# Shaping a helical minibinder against a hemin receptor

The target was a protein from Bacteroidota, annotated as a hemin receptor and possibly just one domain of it. The binding site spanned several helices and neighboring loops, and the binder was a 78-residue miniprotein.

Target sequence: MNAQQIRLVQETWSRTLSLDNDPGEIFYSELFTLAPELRQLFVHDMREQSRKFTSMITFLAFKLDRLEEVMQDAADLGKRHKAYKVPEVSYDSVYQALINTLHKVLGDEWNAETESDWHEIYLQLSQAMQSVEA

Starting binder: MPSFKERYEKLLRLFERARRTGDPKDVREFPDEMFDLGDDLMEYYDSNSDSDDEEFDFLFRLIIEVILLFFKFFQAFS

Predicted structure:
Amino acid sequence: MNAQQIRLVQETWSRTLSLDNDPGEIFYSELFTLAPELRQLFVHDMREQSRKFTSMITFLAFKLDRLEEVMQDAADLGKRHKAYKVPEVSYDSVYQALINTLHKVLGDEWNAETESDWHEIYLQLSQAMQSVEA
Amino acid sequence: MPSFKERYEKLLRLFERARRTGDPKDVREFPDEMFDLGDDLMEYYDSNSDSDDEEFDFLFRLIIEVILLFFKFFQAFS
């Protein structure tokens, strides 16, 4: 991702945070619509869980410059010994719920460029942490 | 007081158990620990973010791993 793409993602997320509704609450509403079976996994206050999701995405969005550095450093150090397969992007319920949340919140500001930039973040995350499977 | 690394290793064992058993009790334990660890990591990282040392590179990578486990968990159980 280049600096313009990073800035666009950060700007769209900042606008999402400035609205009246916690984007995490919208996210879990979308997630439980797409995958109702997941609702039973959350026995705690959903407001708290929604805040935690929002915090996690906020951290990611505002640390994208650092994420790019970490990914480049890993590539430069020759850690490619295990990077044989790039996972194909899955349209799983979590990713789709995130995209639907952004679409709902941003309205006319949501477009193909914004969606493509968020998609690239998800792809980089999926590629970078194949070691988690170990 | 377990270290962040020890908590992450526990989180991996919880994920593996949830996948192996499919038991609702085992499956529900993972998200609680995952979010607790994620919050603690992010808070610690942000409170000490003036450092560019190797420890903070490790902590940042650990936070990214927790976020990815979040996505993988819901893929596995949706």

Every structure and every shift in binding described here was calculated by a model, with nothing measured experimentally. Each mutant was built from, and compared with, the working design, the best one up to that point. All changes were in the binder.

## The second helix and the edges of the site

P24L with D32Y was predicted to strengthen binding, and both entered the working design. In the binder's second helix, P24 had made no steady contact, whereas leucine reached target Q40 and L41. D32 had engaged only target H44; tyrosine also lay against F42 and Q49 and hydrogen-bonded to the backbone of V43 and H44. Either change could have helped by covering more of this loop region.

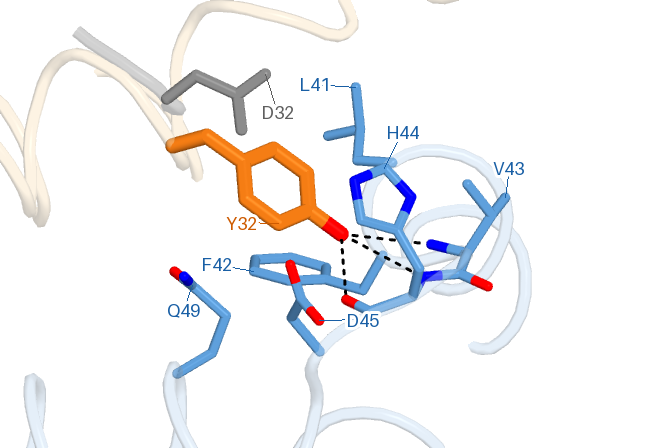
D32Y beside target F42, V43, H44 and Q49, with the old side chain gray, the new one orange and target residues blue. Only one of the repeated predictions is pictured each time, with dashes for its possible hydrogen bonds; the text follows the consensus of the predictions, so the two can differ.

The modelled interface deteriorated with P31E and R61Q. Glutamate gained a hydrogen bond to target Q49, and glutamine, in the third helix, found the backbone of target D73. However, binder Y32 lost its backbone hydrogen bonds and its contact with Q49, so the new polar links may have cost better ones.

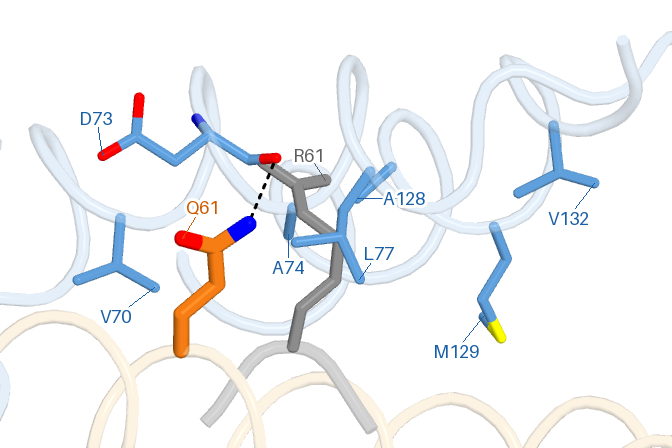
R61Q near target V70, D73, A74 and L77.

F35Y plus S78Y was expected to hurt. Y35 kept the phenylalanine's contacts with target K52, F53 and M56 and added a hydrogen bond to Y28. At the binder's C-terminus, Y78 traded a hydrogen bond to target S93 for packing against A35 and S93. The contacts offered no clear explanation, though burying a hydroxyl can be costly.

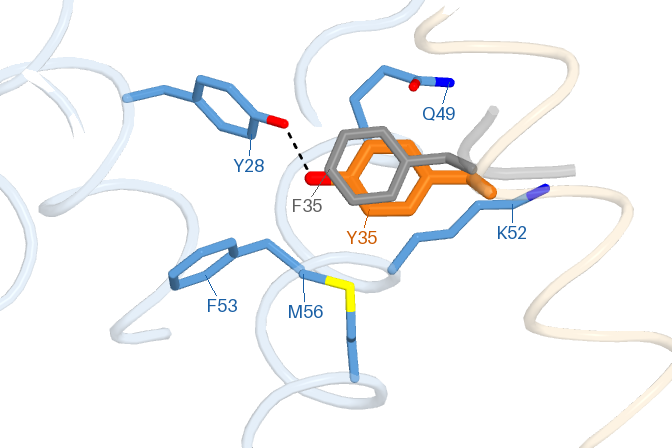
F35Y among target Y28, Q49, K52, F53 and M56.

Combining Y32I and Q75N left predicted binding about level, and neither was kept. Isoleucine touched only target H44, giving up the backbone hydrogen bonds. Q75 had hydrogen-bonded to target S90, whereas the shorter asparagine bonded to D92, Y122 and the V94 backbone. A loss and a gain may have cancelled.

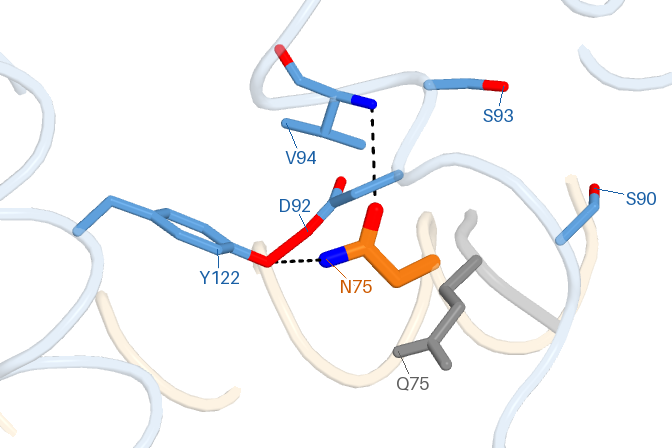
Q75N with target S90, D92, V94 and Y122.

## The third helix and its surroundings

G38A with Q75I made a binder more likely to bind, by the model, and this became the working design. I75 gave up the hydrogen bond to target S90 but stayed against D92 and reached V94 and M129, nonpolar neighbors suited to isoleucine. Binder position 38 had no steady target contact either way, though alanine may have stabilized the second helix better than glycine.

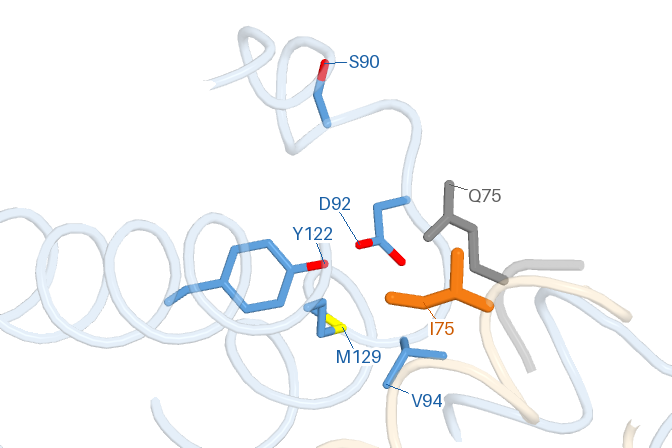
Q75I near target D92, V94 and M129.

For I67G and L68V, the predicted effect was negative. I67 had rested against target M56, which glycine only grazed, and valine lost the leucine's contact with target L125 while keeping A128 and M129. Both new residues are poorer helix formers, so the cost could have come from helix stability as well as packing.

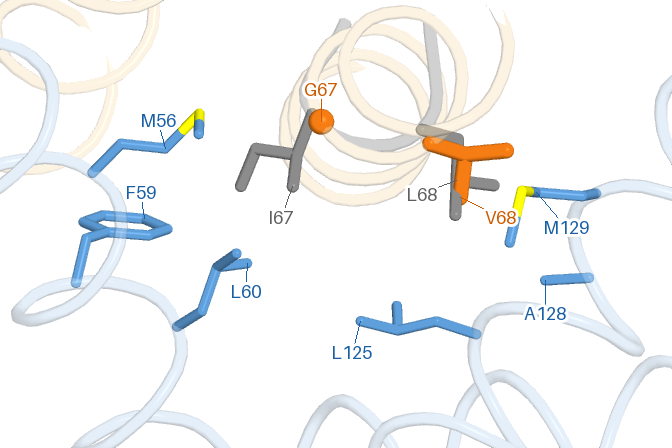
L68V and I67G facing target M56, L125, A128 and M129.

R61S together with S78W was predicted to weaken binding. Serine lost the arginine's contact with target V70. Tryptophan turned the C-terminus's glancing contacts into packing against target A35 and S93, with a hydrogen bond to S93, but binder R28, P31 and F70 each lost a partner. As with tyrosine, a large terminal ring brought no evident benefit.

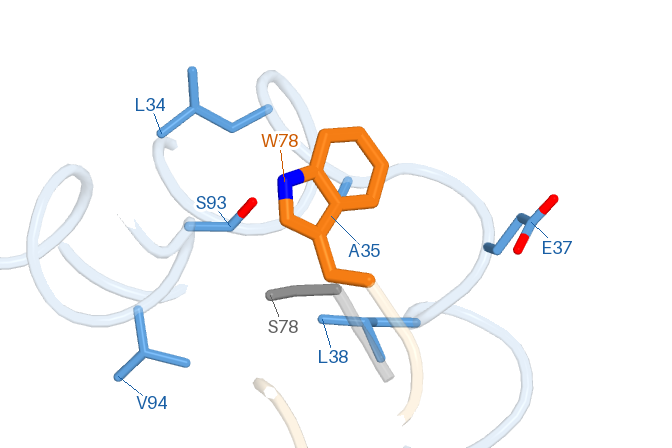
S78W beside target A35, E37, L38 and S93.

## Aromatic side chains and their neighbors

Y32F and F77K were expected to hurt. Without the hydroxyl, residue 32 lost its hydrogen bonds to the target V43 and H44 backbone and touched only H44, suggesting that the hydroxyl had positioned the ring. Residue 77 only brushed target L38 before and after, but its share of the loss could not be separated.

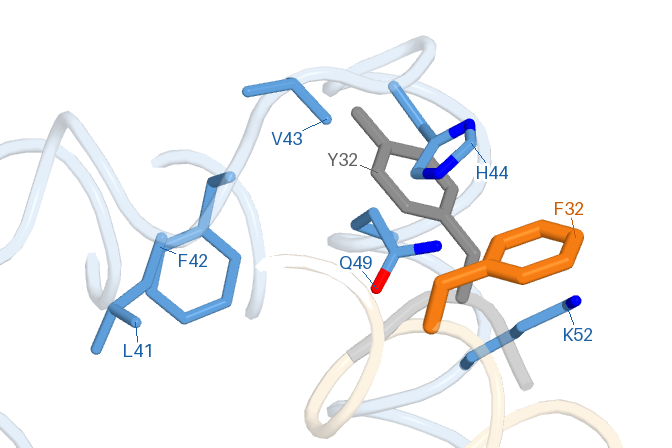
Y32F by target F42, V43, H44 and Q49.

The mutant carrying K25T and F60D was less likely to bind, by the model. Position 25 stayed on the fringe, near target Q40. F60, however, had nestled among target F59, K63, R66, L67 and V70, and aspartate retained only R66. A small charged group was probably a poor match for that largely nonpolar surface, despite the basic residues around it.

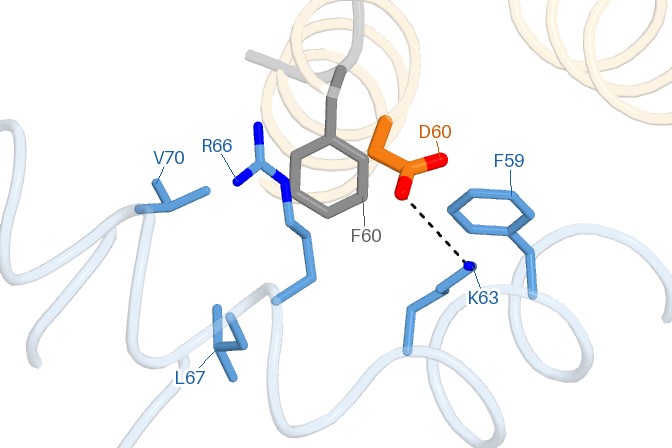
F60D among target F59, K63, R66, L67 and V70.

M42I with D57E made little predicted difference, and the working design stood. Methionine had spanned target S55, M56 and F59, while isoleucine reached only F59. Glutamate preserved the aspartate's salt bridge to target R66. Binder D39 also lost its salt bridge to target K52, apparently at little cost.

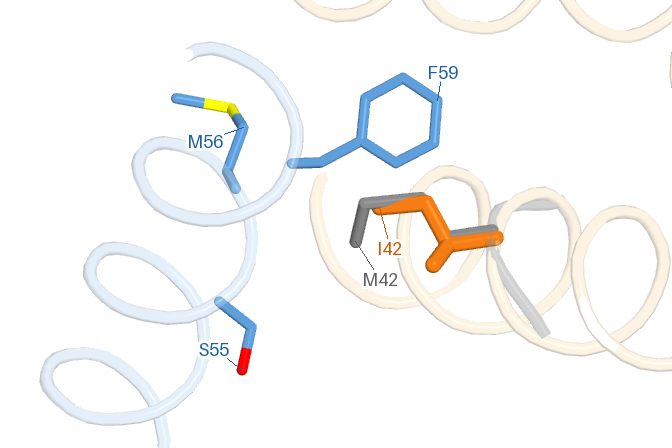
M42I opposite target S55, M56 and F59.

D39N and F70H had a negative predicted effect. Asparagine stayed against target K52 but could not form the salt bridge. F70 had touched target F27, F53 and M56, of which histidine kept only M56. Since the previous mutant tolerated losing that salt bridge, the polar ring in a hydrophobic pocket was the likelier cause.

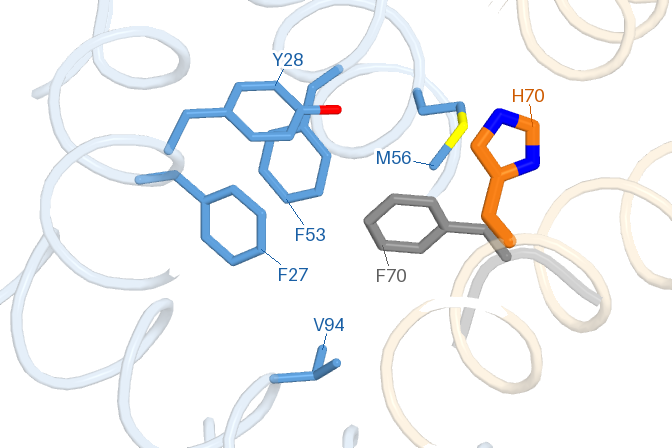
F70H near target F27, F53 and M56.

With Y32Q and F60I, the modelled interface deteriorated. Glutamine hydrogen-bonded to target Q49 and touched H44, but lost F42 and the loop backbone. Isoleucine held target R66 and V70 while losing F59, K63 and L67, which suggested that being hydrophobic could not substitute for the ring's reach.

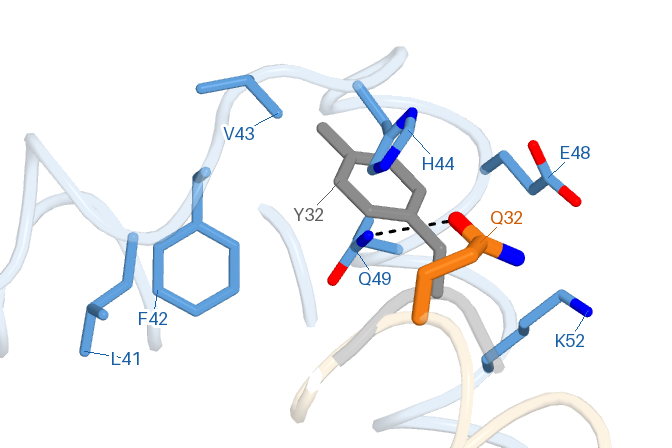
Y32Q with target F42, V43, H44 and Q49.

## Along the second helix

L24K paired with Y32D was predicted to weaken binding. Lysine lost the leucine's packing against target L41 and only skimmed Q40. Aspartate, the starting residue at 32, offered just a hydrogen bond to target Q49. Together they removed much of the binder's coverage of this loop region, a plausible reason for the decline.

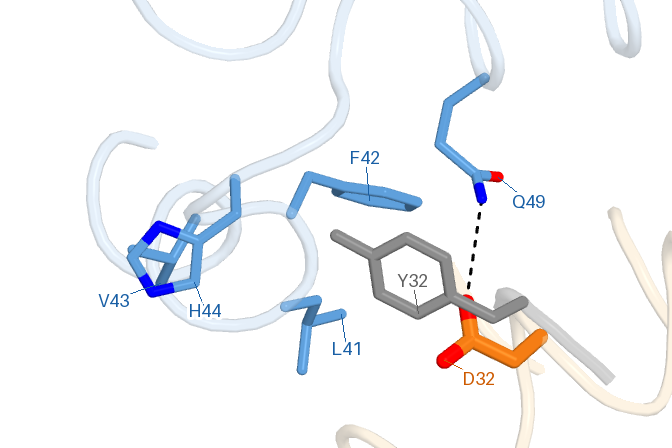
Y32D near target F42, V43, H44 and Q49.

Predicted binding was essentially unchanged by F35M and D46L, which were not retained. Methionine covered target K52, F53 and M56 as phenylalanine had, and added Q49, so this spot did not seem to need a ring. Leucine settled against target F59, which aspartate had scarcely reached, with no net benefit.

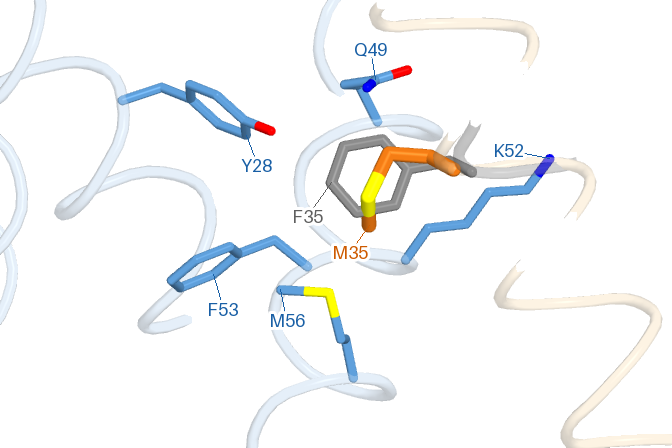
F35M against target Q49, K52, F53 and M56.

F35I with D39Y was likewise expected neither to help nor to hurt, and was set aside. Isoleucine reached the same target residues as methionine. Tyrosine replaced the salt bridge to target K52 with packing against K52 and S55, another sign that this charge pair was dispensable.

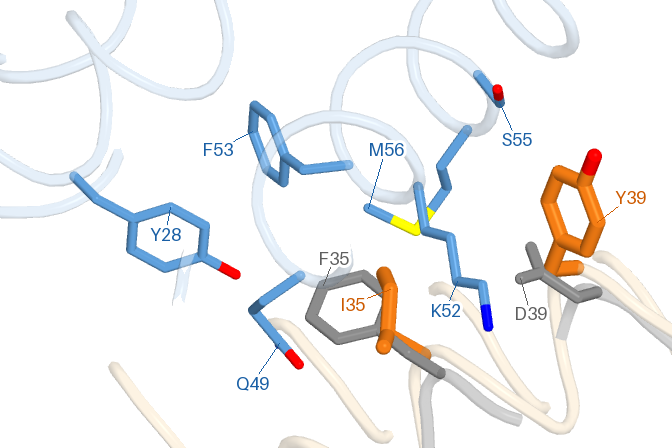
F35I and D39Y around target Q49, K52, F53, S55 and M56.

## Across the binder's helices

F60Y plus F77K made the design less likely to bind, by the model. Tyrosine kept all the phenylalanine's partners and added hydrogen bonds to the backbone of target K63 and L67, while lysine lost the faint contacts with target E37 and L38. These contacts did not explain the result well. F77K had now appeared in two unfavorable mutants, so the hydroxyl could not be blamed with confidence.

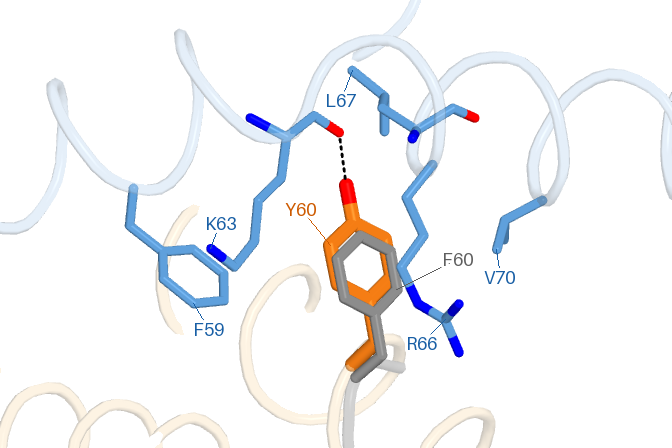
F60Y among target F59, K63, R66, L67 and V70.

The predicted effect of Y32N and L68W was negative. Asparagine exchanged the tyrosine's loop contacts for a hydrogen bond to target Q49. Tryptophan kept target L125 and M129, lost A128, and extended to Y122 and S126. The extra bulk either failed to offset the loss at 32 or added to it.

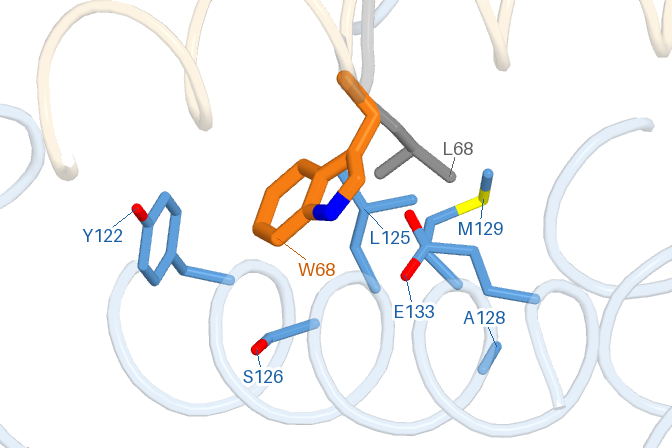
L68W alongside target Y122, L125, S126, A128 and M129.

Y45E with D46E left the modelled interface about as good as before, and neither was adopted. Y45 had lain against target F59 and R66 and hydrogen-bonded to R66, whereas glutamate only brushed F59 and K63. Position 46 went from marginal contact to nothing steady. This end of the second helix appeared to contribute little.

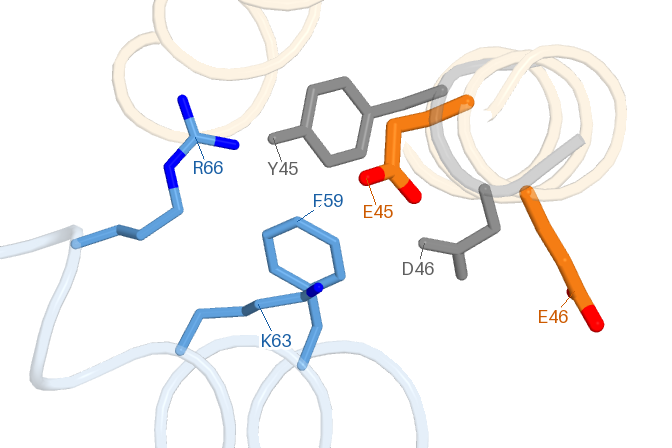
Y45E and D46E near target F59, K63 and R66.

E16K with L68A was predicted to strengthen binding, and both were carried forward. In the binder's first helix, E16 had made no steady contact, but lysine reached target A134. Alanine gave up target L125 and kept A128 and M129. Binder F15 and R19 also engaged target A134, and binder L69 met V132.

A smaller residue at 68 may have let the target's C-terminal end approach, and lysine may have suited that acidic end better than glutamate. Valine had kept the same partners in an unfavorable mutant, but it is branched and came with I67G, so the benefit of alanine itself remained uncertain.

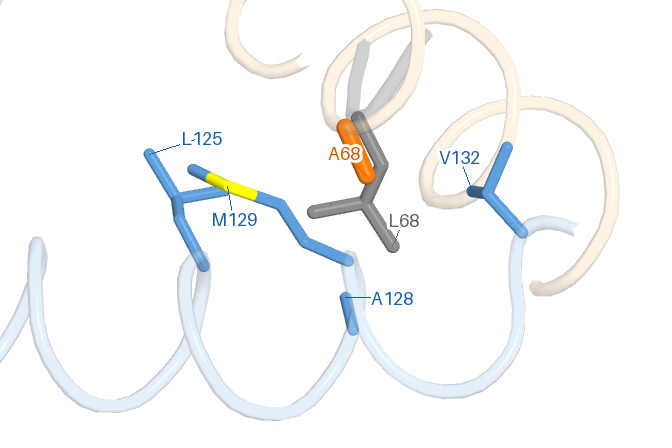
L68A facing target L125, A128, M129 and V132.

## What the target wants from a binder

The best design combined E16K, P24L, D32Y, G38A, L68A and Q75I. By the model, it was far more likely to bind than the starting binder, and its interface was predicted with confidence.

Final binder: MPSFKERYEKLLRLFKRARRTGDLKDVREFPYEMFDLADDLMEYYDSNSDSDDEEFDFLFRLIIEVIALFFKFFIAFS

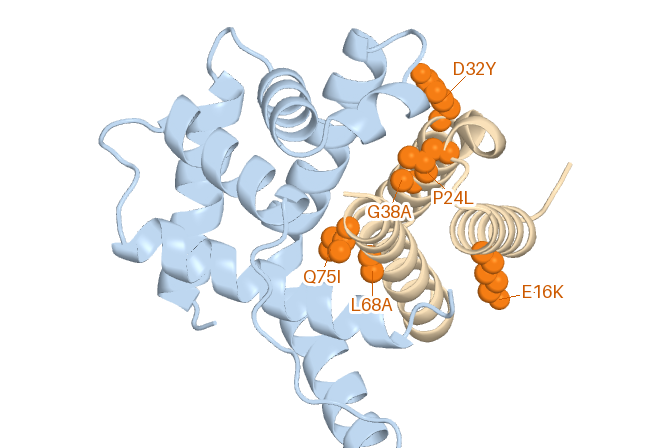
The final complex, with the target pale blue, the binder pale orange and side chains that differ from the start as orange spheres.

Changes came in pairs, so single-position preferences remained inferences. The predictions favored a hydrophobic third helix: binder F60 against target F59, L67 and V70, I67 against M56, F70 against F53 and M56, and I75 against V94 and M129. Binder F71 and F74 also made broad contacts but were never varied.

Around the target's loop, the predictions favored binder L24 against L41, and Y32, whose ring and hydroxyl could supply both packing and backbone hydrogen bonds. At the target's C-terminal end they favored binder K16 together with a small A68. Binder position 35 accepted phenylalanine, methionine or isoleucine, while 39, 42, 45 and 46 tolerated substitution.

The predictions argued against polar replacements at binder positions 24, 32 and 70, any tested replacement of F60, glycine at 67, lysine at 77 and large rings at 78. Extra hydrogen bonds did not reliably help; the favored designs extended nonpolar contact while keeping tyrosine against the target's loop.